Q: I have two sequences, a target and a nanobody (VHH) that binds it in the model, and I'd like to go through the nanobody's mutants one at a time. What is the target?
Target: MLRKTKRKIVLAPFPFDDLSSDKIRPALRLTRIIGTHRQTVLAYITSKVPPSPLTSDLILDSSHPDFALTGLKITSTLRIHLLYTIANDHILRELGELPPAFDAEVDERLRSLFELAS
Starting nanobody: QVQLQESGGGLEQAGDSLRLSCAASGLTSDSAEMGWFRQAPGKEREFVAYIELRDNKRYYTNSVKGRFTISRDNAKNTVYLQMNSLKPEDTAVYYCARFEPRKGSNPFEFDIYWGQGTQVTVSS

The two are predicted to dock like this:
């Protein structure tokens, strides 16, 4: 039985930009490295906090006592509905990790997004 | 607004060394990062190394750690990639990149400026 992958916050290219490497931004790595092409699934992080967050949004509040573990500098939004796959060697560096206090909230949002049984 | 000029590419034998240079000009900030990416034939561009100009922190992809070294000159507008113990797998076009922080956003959000690339070929 494999242990659950520790969720890291990484700096990586955003795949929807022209020439994929034109913008670099934070993301949450959700999976271990997968397959012979060494891919991983990331969730988008933005420095913008929407006035009406979606149910799939998770606010990483800079006032949270464990916020420093993220490596982020300001309150940010994890947009769990914006998932993308990249080759692991396109990740520039690790910034930090998801604080354990948020693990269940991420799990719940992923479960809800994919309409999986609780 | 930022122009990048690479130099130093060429043909080498496995085990040899090569040094690439990248000079940046135009509108530059002291919070920028600079680095190197490479693209082998039929593959996507991949990260190699970069340096934070403010703090001189250096970052490398795993396949080059211990063999490649990124450095900068005293003027802070030229970076170098020293490539030692070259392998045929290092054959690629090497691109210099400069990451300028985006004004009014997360300090880890950058616009990227690219050089034209320089070919490095390593024969066995």
């Amino acid at each position: 039985m494999l242990r659950k992958t520790k969720r890291k916050i990484v700096l990586a290219p955003f795949p929807f930009d022209d020439l994929s490497s034109d913008k670099i931004r934070p993301a949450l790595r959700l999976t271990r490295i997968i397959g012979t092409h060494r891919q991983t699934v990331l969730a988008y992080i933005t420095s913008k906090v929407p006035p009406s967050p979606l149910t799939s949004d998770l606010i990483l509040d800079s006032s949270h006592p464990d916020f420093a573990l993220t490596g982020l500098k300001i309150t940010s939004t994890l947009r769990i509905h914006l998932l993308y796959t990249i080759a692991n060697d396109h990740i520039l560096r690790e910034l930090g990790e998801l604080p354990p206090a948020f693990d269940a909230e991420v799990d719940e949002r992923l479960r809800s997004l994919f309409e999986l049984a609780s | 607004q930022v122009q990048l000029q690479e130099s130093g590419g060429g043909l080498e034998q496995a085990g040899d060394s090569l040094r690439l240079s990248c000079a940046a000009s135009g509108l530059t900030s002291d919070s920028a990062e600079m680095g190197w990416f490479r693209q082998a034939p039929g593959k996507e561009r991949e990260f190699v190394a970069y340096i934070e100009l403010r703090d001189n922190k250096r970052y490398y992809t795993n396949s080059v750690k211990g063999r490649f070294t990124i450095s900068r000159d005293n003027a802070k507008n030229t970076v170098y990639l020293q490539m030692n113990s070259l392998k045929p797998e290092d054959t690629a076009v090497y691109y210099c990149a400069r990451f300028e922080p985006r004004k009014g956003s997360n300090p880890f959000e950058f616009d990227i400026y690219w050089g034209q690339g320089t070919q490095v070929t390593v024969s066995s």

A: It is a bacterial toxin of the PemK/MazF family, the toxin half of a type II toxin-antitoxin system; the sequence may be one domain of it. Both chains are numbered sequentially from their first residue, so the nanobody numbers follow no antibody scheme. The structures and the rankings alike are computed, and no experiment stands behind them.

Q: What does the site look like?

A: It is largely strands and loops, and it mixes grease with positive charge. L11, I24, P26, L92 and L95 offer hydrophobic surface, while K23, R25, K48, K73 and R93 are basic. S47, T46 and S76 add polar groups, and D22, D89 and H90 lie there too. The starting nanobody reaches it mostly through CDR2 and a long CDR3, with help from E33 in CDR1 and a few framework residues.

Q: The starting nanobody is the baseline, then. The first mutant carries F108G and I112V, both in CDR3. Does it outperform the baseline at binding?

A: No, it is predicted to underperform. In the baseline, F108 lies against the target's K73, R93 and L95, while I112 pairs backbone to backbone with D22 and packs on D22, K23 and I24. The model settles on no reliable pose for the mutant, so its new contacts can't be read. Glycine has no side chain to replace the phenylalanine, which probably hurts, but the pair isn't separated.

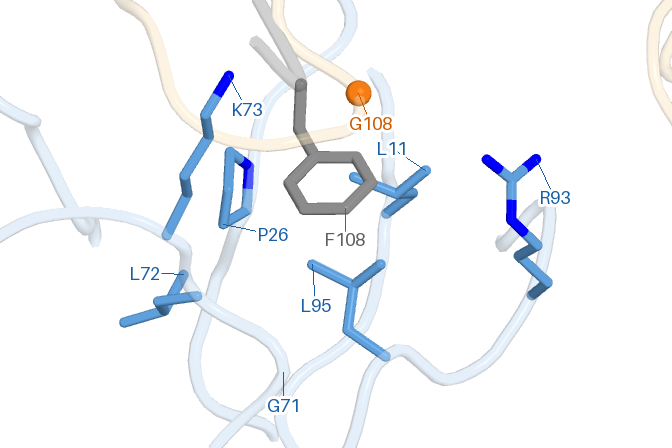
F108G in close-up, with the old side chain gray, the new one orange and target residues including K73, R93 and L95 blue. Dashes in these pictures mark polar contacts in a single prediction; the text follows the consensus of the predictions, so the two can differ.

Q: Next, E109R with F110L, neighbours in CDR3. Do they favour or disfavour binding?

A: They strongly disfavour it, by prediction. E109 forms a salt bridge with the target's R25 and packs on R25 and P26; F110 packs on L11 and shares a backbone-to-backbone hydrogen bond with I24. The mutant's pose is too uncertain to show what replaces these. Arginine would put positive charge near R25, a likely part of the loss, though F110L may contribute.

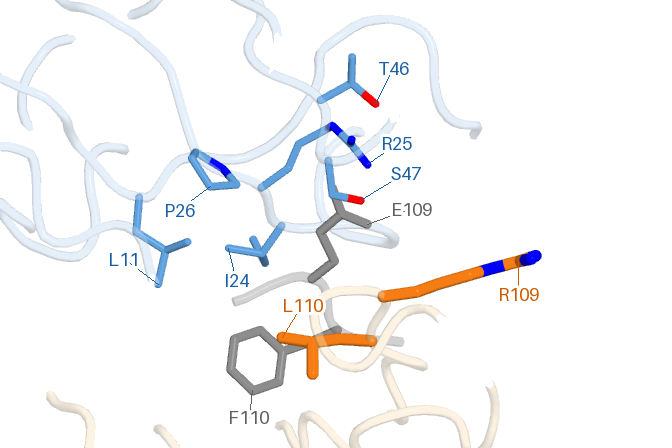
E109R and F110L laid onto the earlier design's pose, near the target's L11, I24, R25 and P26.

Q: Claim: the mutant with Y50W and Y59E, both in CDR2, is a better binder than the baseline. Agree or disagree?

A: Disagree; it is predicted to bind worse. Y50 packs on L92 and R93 and hydrogen-bonds to R93, and Y59 also packs on R93. No trustworthy pose emerges for W50 and E59. Tryptophan is still aromatic but lacks tyrosine's hydroxyl, so the hydrogen bond may be what suffers; the pairing leaves that open.

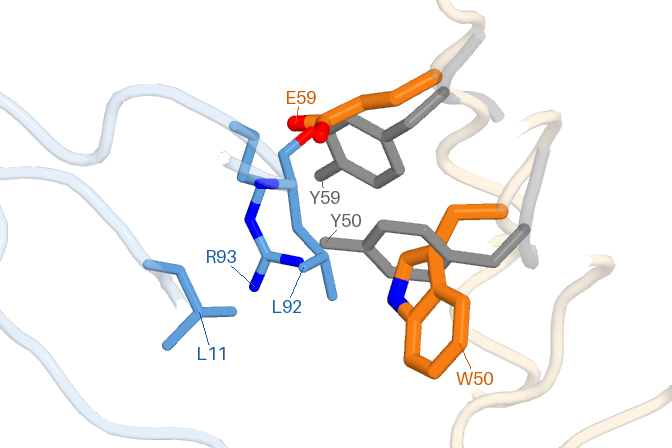
Y50W and Y59E laid onto the earlier design's pose, beside the target's L11, L92 and R93.

Q: F108Y and I112V in CDR3: is their effect on affinity positive, negative or null?

A: Negative, in the model's estimate. The baseline contacts at stake are F108 on K73, R93 and L95, and I112 along D22, K23 and I24. The mutant has no pose firm enough to compare. Tyrosine keeps the ring and adds a polar hydroxyl, which may fit less well beside L95, but I112V could equally be involved.

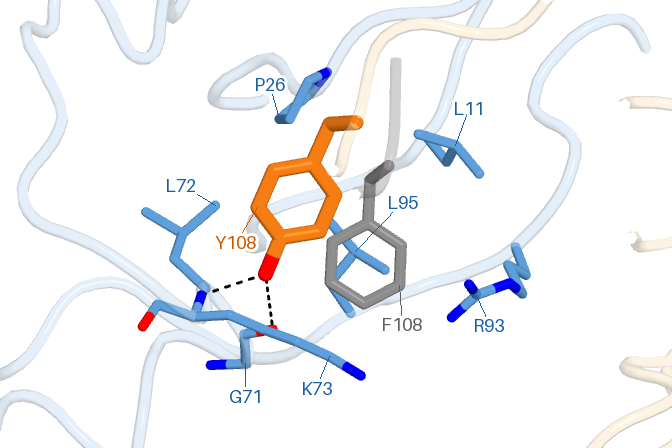
F108Y in close-up, with the target's K73, R93 and L95 among the residues drawn.

Q: True or false: a mutant with E33V in CDR1 and Y50M in CDR2 would outperform the baseline?

A: False; it is expected to underperform by a wide margin. E33 makes a salt bridge with R93, and Y50 packs on L92 and R93 with a hydrogen bond to R93. Valine and methionine can offer neither the charge nor the hydroxyl, so R93 probably loses partners. The model gives no dependable view of the new interface.

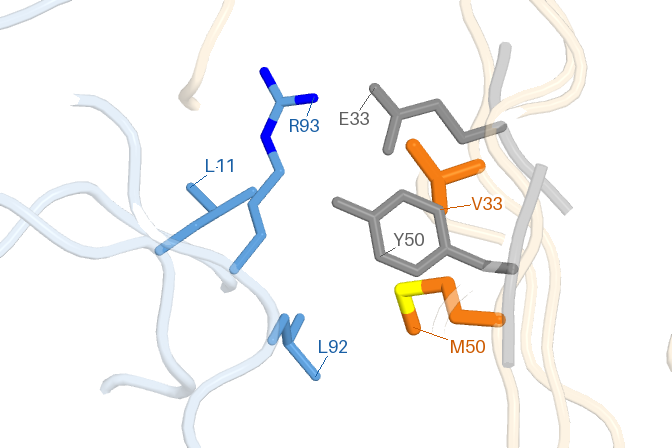
E33V and Y50M in close-up, with the target's L11, L92 and R93.

Q: Now E109Q and F110Y in CDR3. Does this mutant outperform the baseline?

A: No, it is predicted to fall far short. E109 holds R25 by a salt bridge and packs on R25 and P26, while F110 packs on L11 and pairs with I24 through the backbone. Glutamine is close to glutamate in size but uncharged, so the salt bridge can't form, a likely cost. What F110Y adds can't be told apart, as the pose is unresolved.

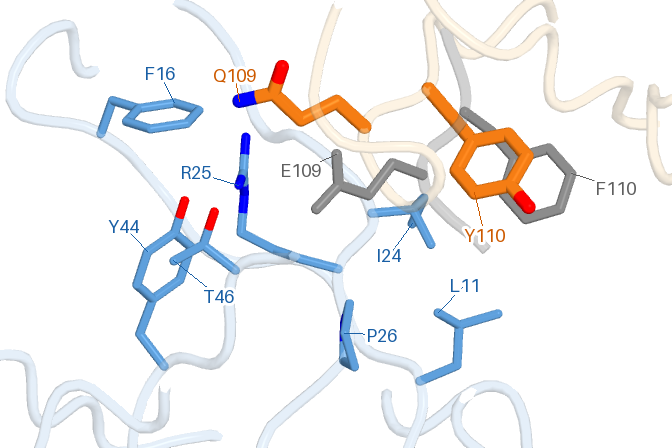
E109Q and F110Y in close-up, with target residues including L11, I24, R25 and P26.

Q: Y50E in CDR2 and D111P in CDR3: do they favour or disfavour binding?

A: They disfavour it heavily, according to the prediction. Y50 packs on L92 and R93 and hydrogen-bonds to R93; D111 has only slight contact with D22. An acid at 50 might be expected to suit R93, yet the mutant does badly, and without a reliable pose the contacts don't say why. Either substitution could be responsible.

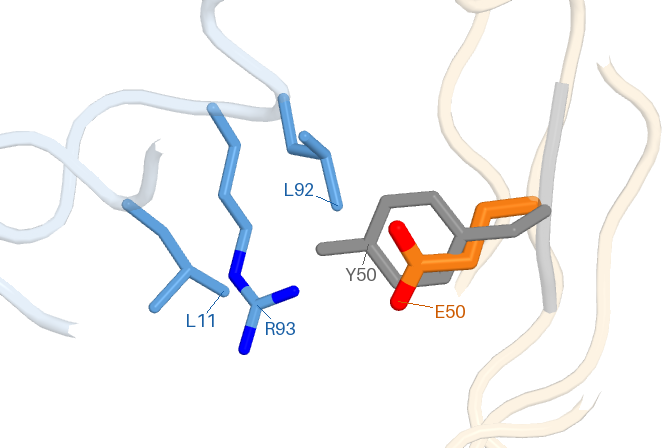
Y50E laid onto the earlier design's pose, near the target's L11, L92 and R93.

Q: Claim: Y59F in CDR2 with N106S in CDR3 makes a better binder than the baseline. Agree or disagree?

A: Disagree; it is modelled as a much worse binder. Y59 packs on R93, and N106 brushes P26, S47, L72, I74 and S76. Both replacements are modest: phenylalanine drops a hydroxyl, and serine is a smaller polar residue. Those light contacts don't account for so large a drop, and the mutant's own are unresolved.

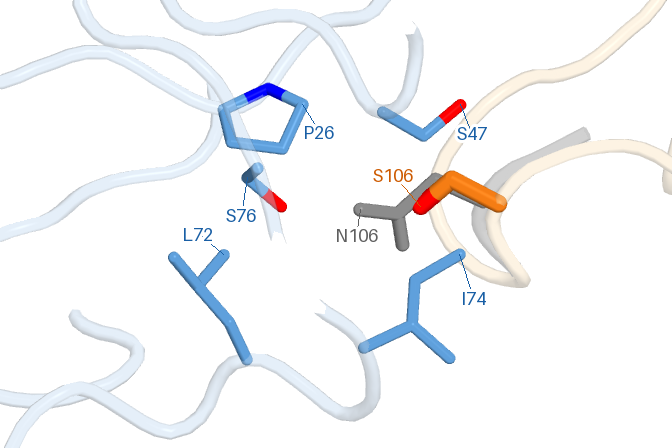
N106S in close-up, with the target's P26, S47, L72, I74 and S76.

Q: What about R102P and I112V, both in CDR3? Positive, negative or null for affinity?

A: Negative, as predicted. R102 sits near the target's K23, like charge facing like, while I112 pairs with D22 and packs on D22, K23 and I24. Proline removes the repelling charge, yet the mutant still ranks lower. The contacts don't explain that, because no convincing pose is found.

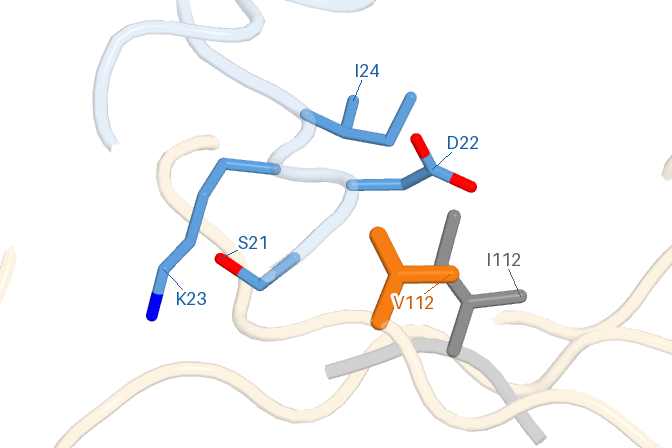
I112V in close-up, with the target's S21, D22, K23 and I24.

Q: True or false: F108Y plus F110L, in CDR3, would outperform the baseline?

A: False; the prediction has it far behind. F108 packs on K73, R93 and L95, and F110 packs on L11 while its backbone pairs with I24. The mutant's contacts can't be read with any confidence. Changing two aromatic positions together may weaken the hydrophobic fit, but neither change is isolated.

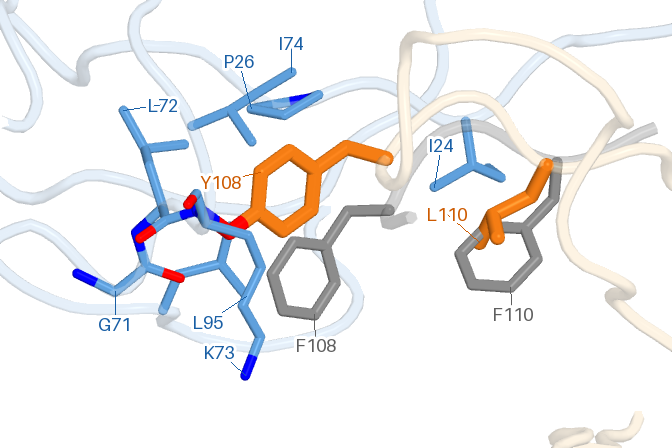
F108Y and F110L in close-up, with target residues including I24, K73 and L95.

Q: E109Q again, now with D111G, also in CDR3. Does this mutant outperform the baseline?

A: No, it is predicted to underperform badly. E109 has the salt bridge with R25 and packing on R25 and P26; D111 only grazes D22. Together the substitutions remove two negative charges from a loop facing basic residues, a plausible reason for the loss. The new pose is not settled enough to confirm it.

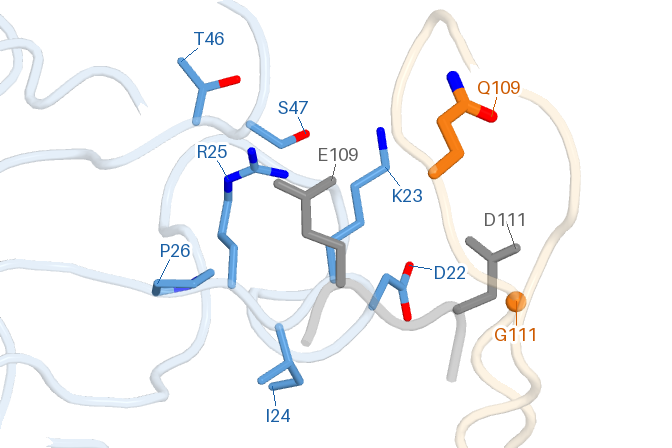
E109Q and D111G laid onto the earlier design's pose, near the target's D22, K23, R25 and P26.

Q: Do N106R and D111N, in CDR3, favour or disfavour binding?

A: They disfavour it, and the predicted drop is large. N106 lightly touches P26, S47, L72, I74 and S76, and D111 has a slight contact with D22. N106R adds a positive charge and D111N removes a negative one, which probably suits this basic site poorly. No clear pose shows which matters more.

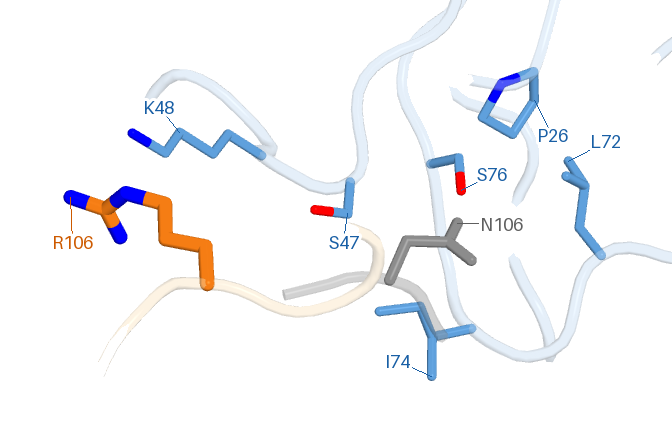
N106R laid onto the earlier design's pose, near the target's S47, K48, L72, I74 and S76.

Q: Claim: E33W in CDR1 with Y59Q in CDR2 makes a better binder than the baseline. Agree or disagree?

A: Agree; it is predicted to bind far better, and it becomes the new baseline. E33 gives up its salt bridge with R93, and W33 packs on L11 instead. Y59's packing on R93 shrinks to slight contact with L92 and R93 from Q59, and Y50 loses its packing and hydrogen bond to R93. Tryptophan's large hydrophobic surface likely suits L11, but fewer contacts with R93 leave the size of the gain partly unexplained, and the pair is untested singly.

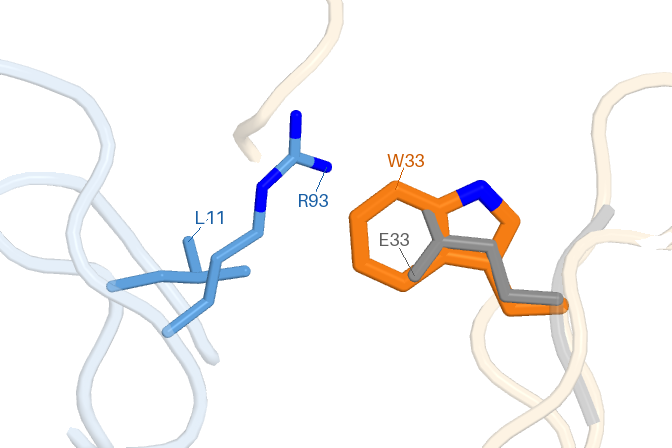
E33W in close-up, with the target's L11 and R93.

Q: On that new baseline, R102W and F110V in CDR3: positive, negative or null for affinity?

A: Negative, and strongly so by prediction. R102 is close to K23 and R25, all positively charged, and F110 packs on I24 and pairs with it through the backbone. The mutant yields no usable pose. Valine offers less surface than phenylalanine for I24, a possible cause, but R102W came along with it.

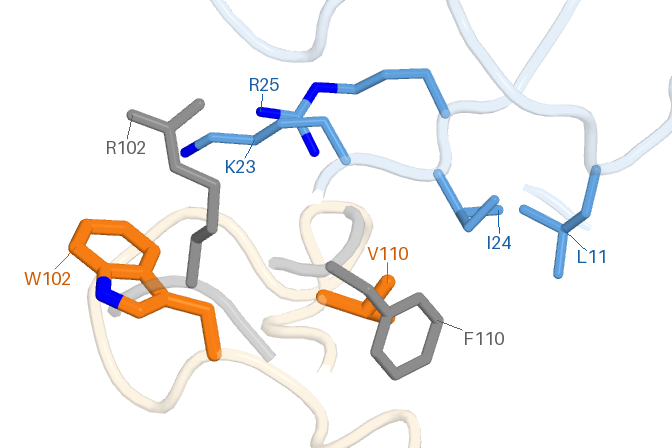
R102W and F110V in close-up, with the target's L11, K23, I24 and R25.

Q: True or false: F99L and S105L, both in CDR3, would outperform the baseline?

A: True; the mutant is predicted to bind better, and it becomes the baseline. F99 packs on I24 and L92; L99 keeps I24 only. S105 merely brushes S47 and I74, while L105 packs on K48. Elsewhere E46 now packs on H90, and Y50 regains a hydrogen bond to R93. The larger side chain at 105 plausibly helps by covering more of the target, though F99L isn't tested apart from it.

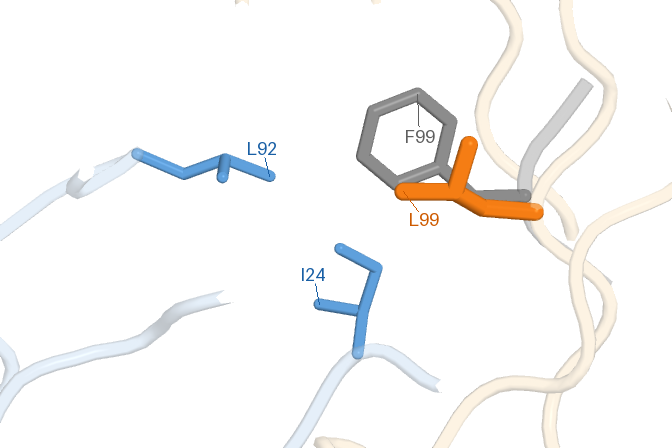
F99L in close-up, with the target's I24 and L92.

Q: From there, R102E and I112V in CDR3. Does this mutant outperform the baseline?

A: Yes, it is predicted to outperform it by a wide margin, and it takes over as baseline. R102 faces like charge at R25 and K48; E102 forms salt bridges with both. V112 keeps the packing on D22, K23 and I24 and has the backbone pairing with D22. N106 gains hydrogen bonds to S76 and to the backbone of K73 and I74, while losing its packing on I74; F108 no longer packs on K73 or R93. Reversing the charge at 102 is the likeliest gain, but I112V is not ruled out.

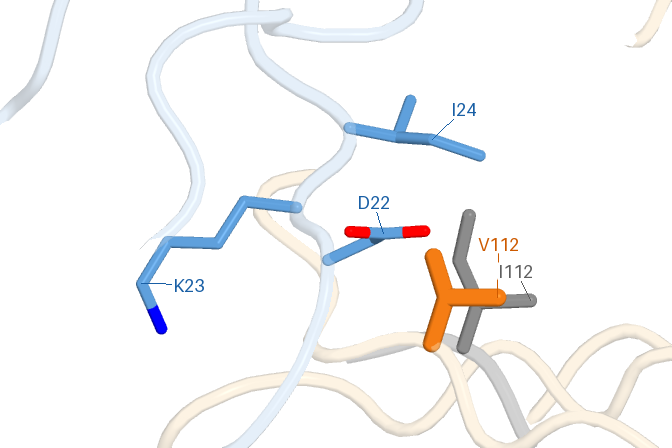
I112V in close-up, with the target's D22, K23 and I24.

Q: Y50E in CDR2 with G104A in CDR3: do they favour or disfavour binding?

A: They disfavour it, with a large predicted loss. Y50 packs on L92; E50 forms a salt bridge with R93 instead. G104's slight contact with I74 disappears. Q59 now packs on R93, N106 on I74 and F108 on K73, but E46 loses H90, T61 loses its hydrogen bond to the backbone of D89, and E102 loses its salt bridge with K48. A charged residue probably serves L92 poorly, and the new salt bridge doesn't make up for the combined losses.

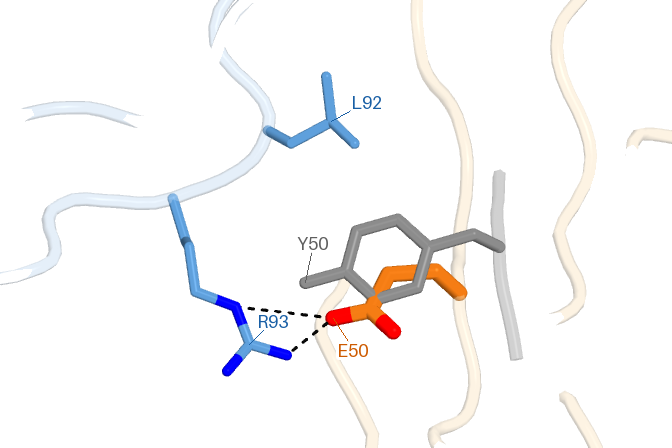
Y50E in close-up, with the target's L92 and R93.

Q: Claim: W33D in CDR1 with N106Q in CDR3 makes a better binder than the baseline. Agree or disagree?

A: Disagree; it is predicted to bind worse. W33 packs on L11 and R93, and D33 has no steady contact with the target. Q106 retains N106's hydrogen bonds to S47, S76 and the backbone of K73 and I74, and adds packing on S47, L72 and I74. Q59 and F108 also gain packing, on R93 and K73. Losing the tryptophan is therefore the likelier cause, though the two substitutions came together.

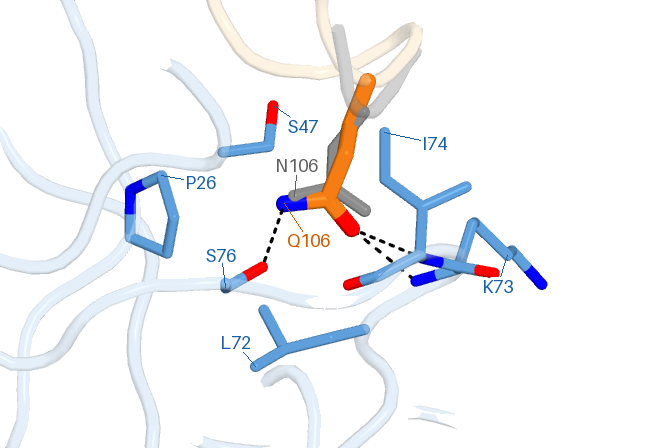
N106Q in close-up, with target residues including S47, K73, I74 and S76.

Q: So which design ends up best?

A: The baseline that mutant failed to beat. It carries E33W, Y59Q, F99L, R102E, S105L and I112V, and is predicted to bind far better than the starting nanobody.
Best design: QVQLQESGGGLEQAGDSLRLSCAASGLTSDSAWMGWFRQAPGKEREFVAYIELRDNKRQYTNSVKGRFTISRDNAKNTVYLQMNSLKPEDTAVYYCARLEPEKGLNPFEFDVYWGQGTQVTVSS

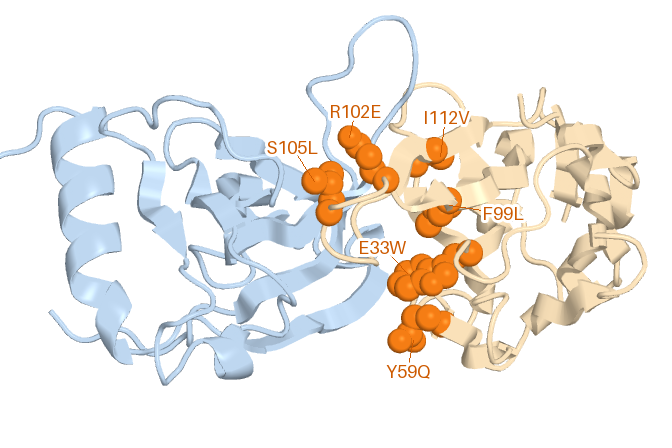
The whole final complex, target pale blue and nanobody pale orange, with the side chains that differ from the start as orange spheres.

Q: What does this target want from a binder?

A: The predictions favour acids facing its basic residues. E109 meets R25, E102 meets R25 and K48, D111 meets K23, and E52 meets R93. Every mutant that changes E109 or D111 loses, always with a second substitution alongside. At 102, proline and tryptophan appear only in losing pairs. Charge alone isn't enough, though: Y50E gains a salt bridge with R93 and still does poorly.

Hydrophobic and aromatic side chains belong against the greasy patches: W33 on L11, Y50 on L92, F110 on I24, and F108 among L11, P26, L72 and L95. The replacements tried at 50, 108 and 110 all sit in losing pairs, as do valine and aspartate at 33. Leucine is favoured at 99 and 105, but only as a pair.

At 106, asparagine's hydrogen bonds look worth keeping; serine and arginine fare badly in their pairs, and glutamine remains unresolved. Valine at 112 appears in losing and winning mutants alike, so it seems tolerable rather than decisive. At 59, glutamine is carried forward, without proof that it helps. Above all, avoid positive charge facing R25 and K48, and polar or charged replacements where the binder covers L11 or L92.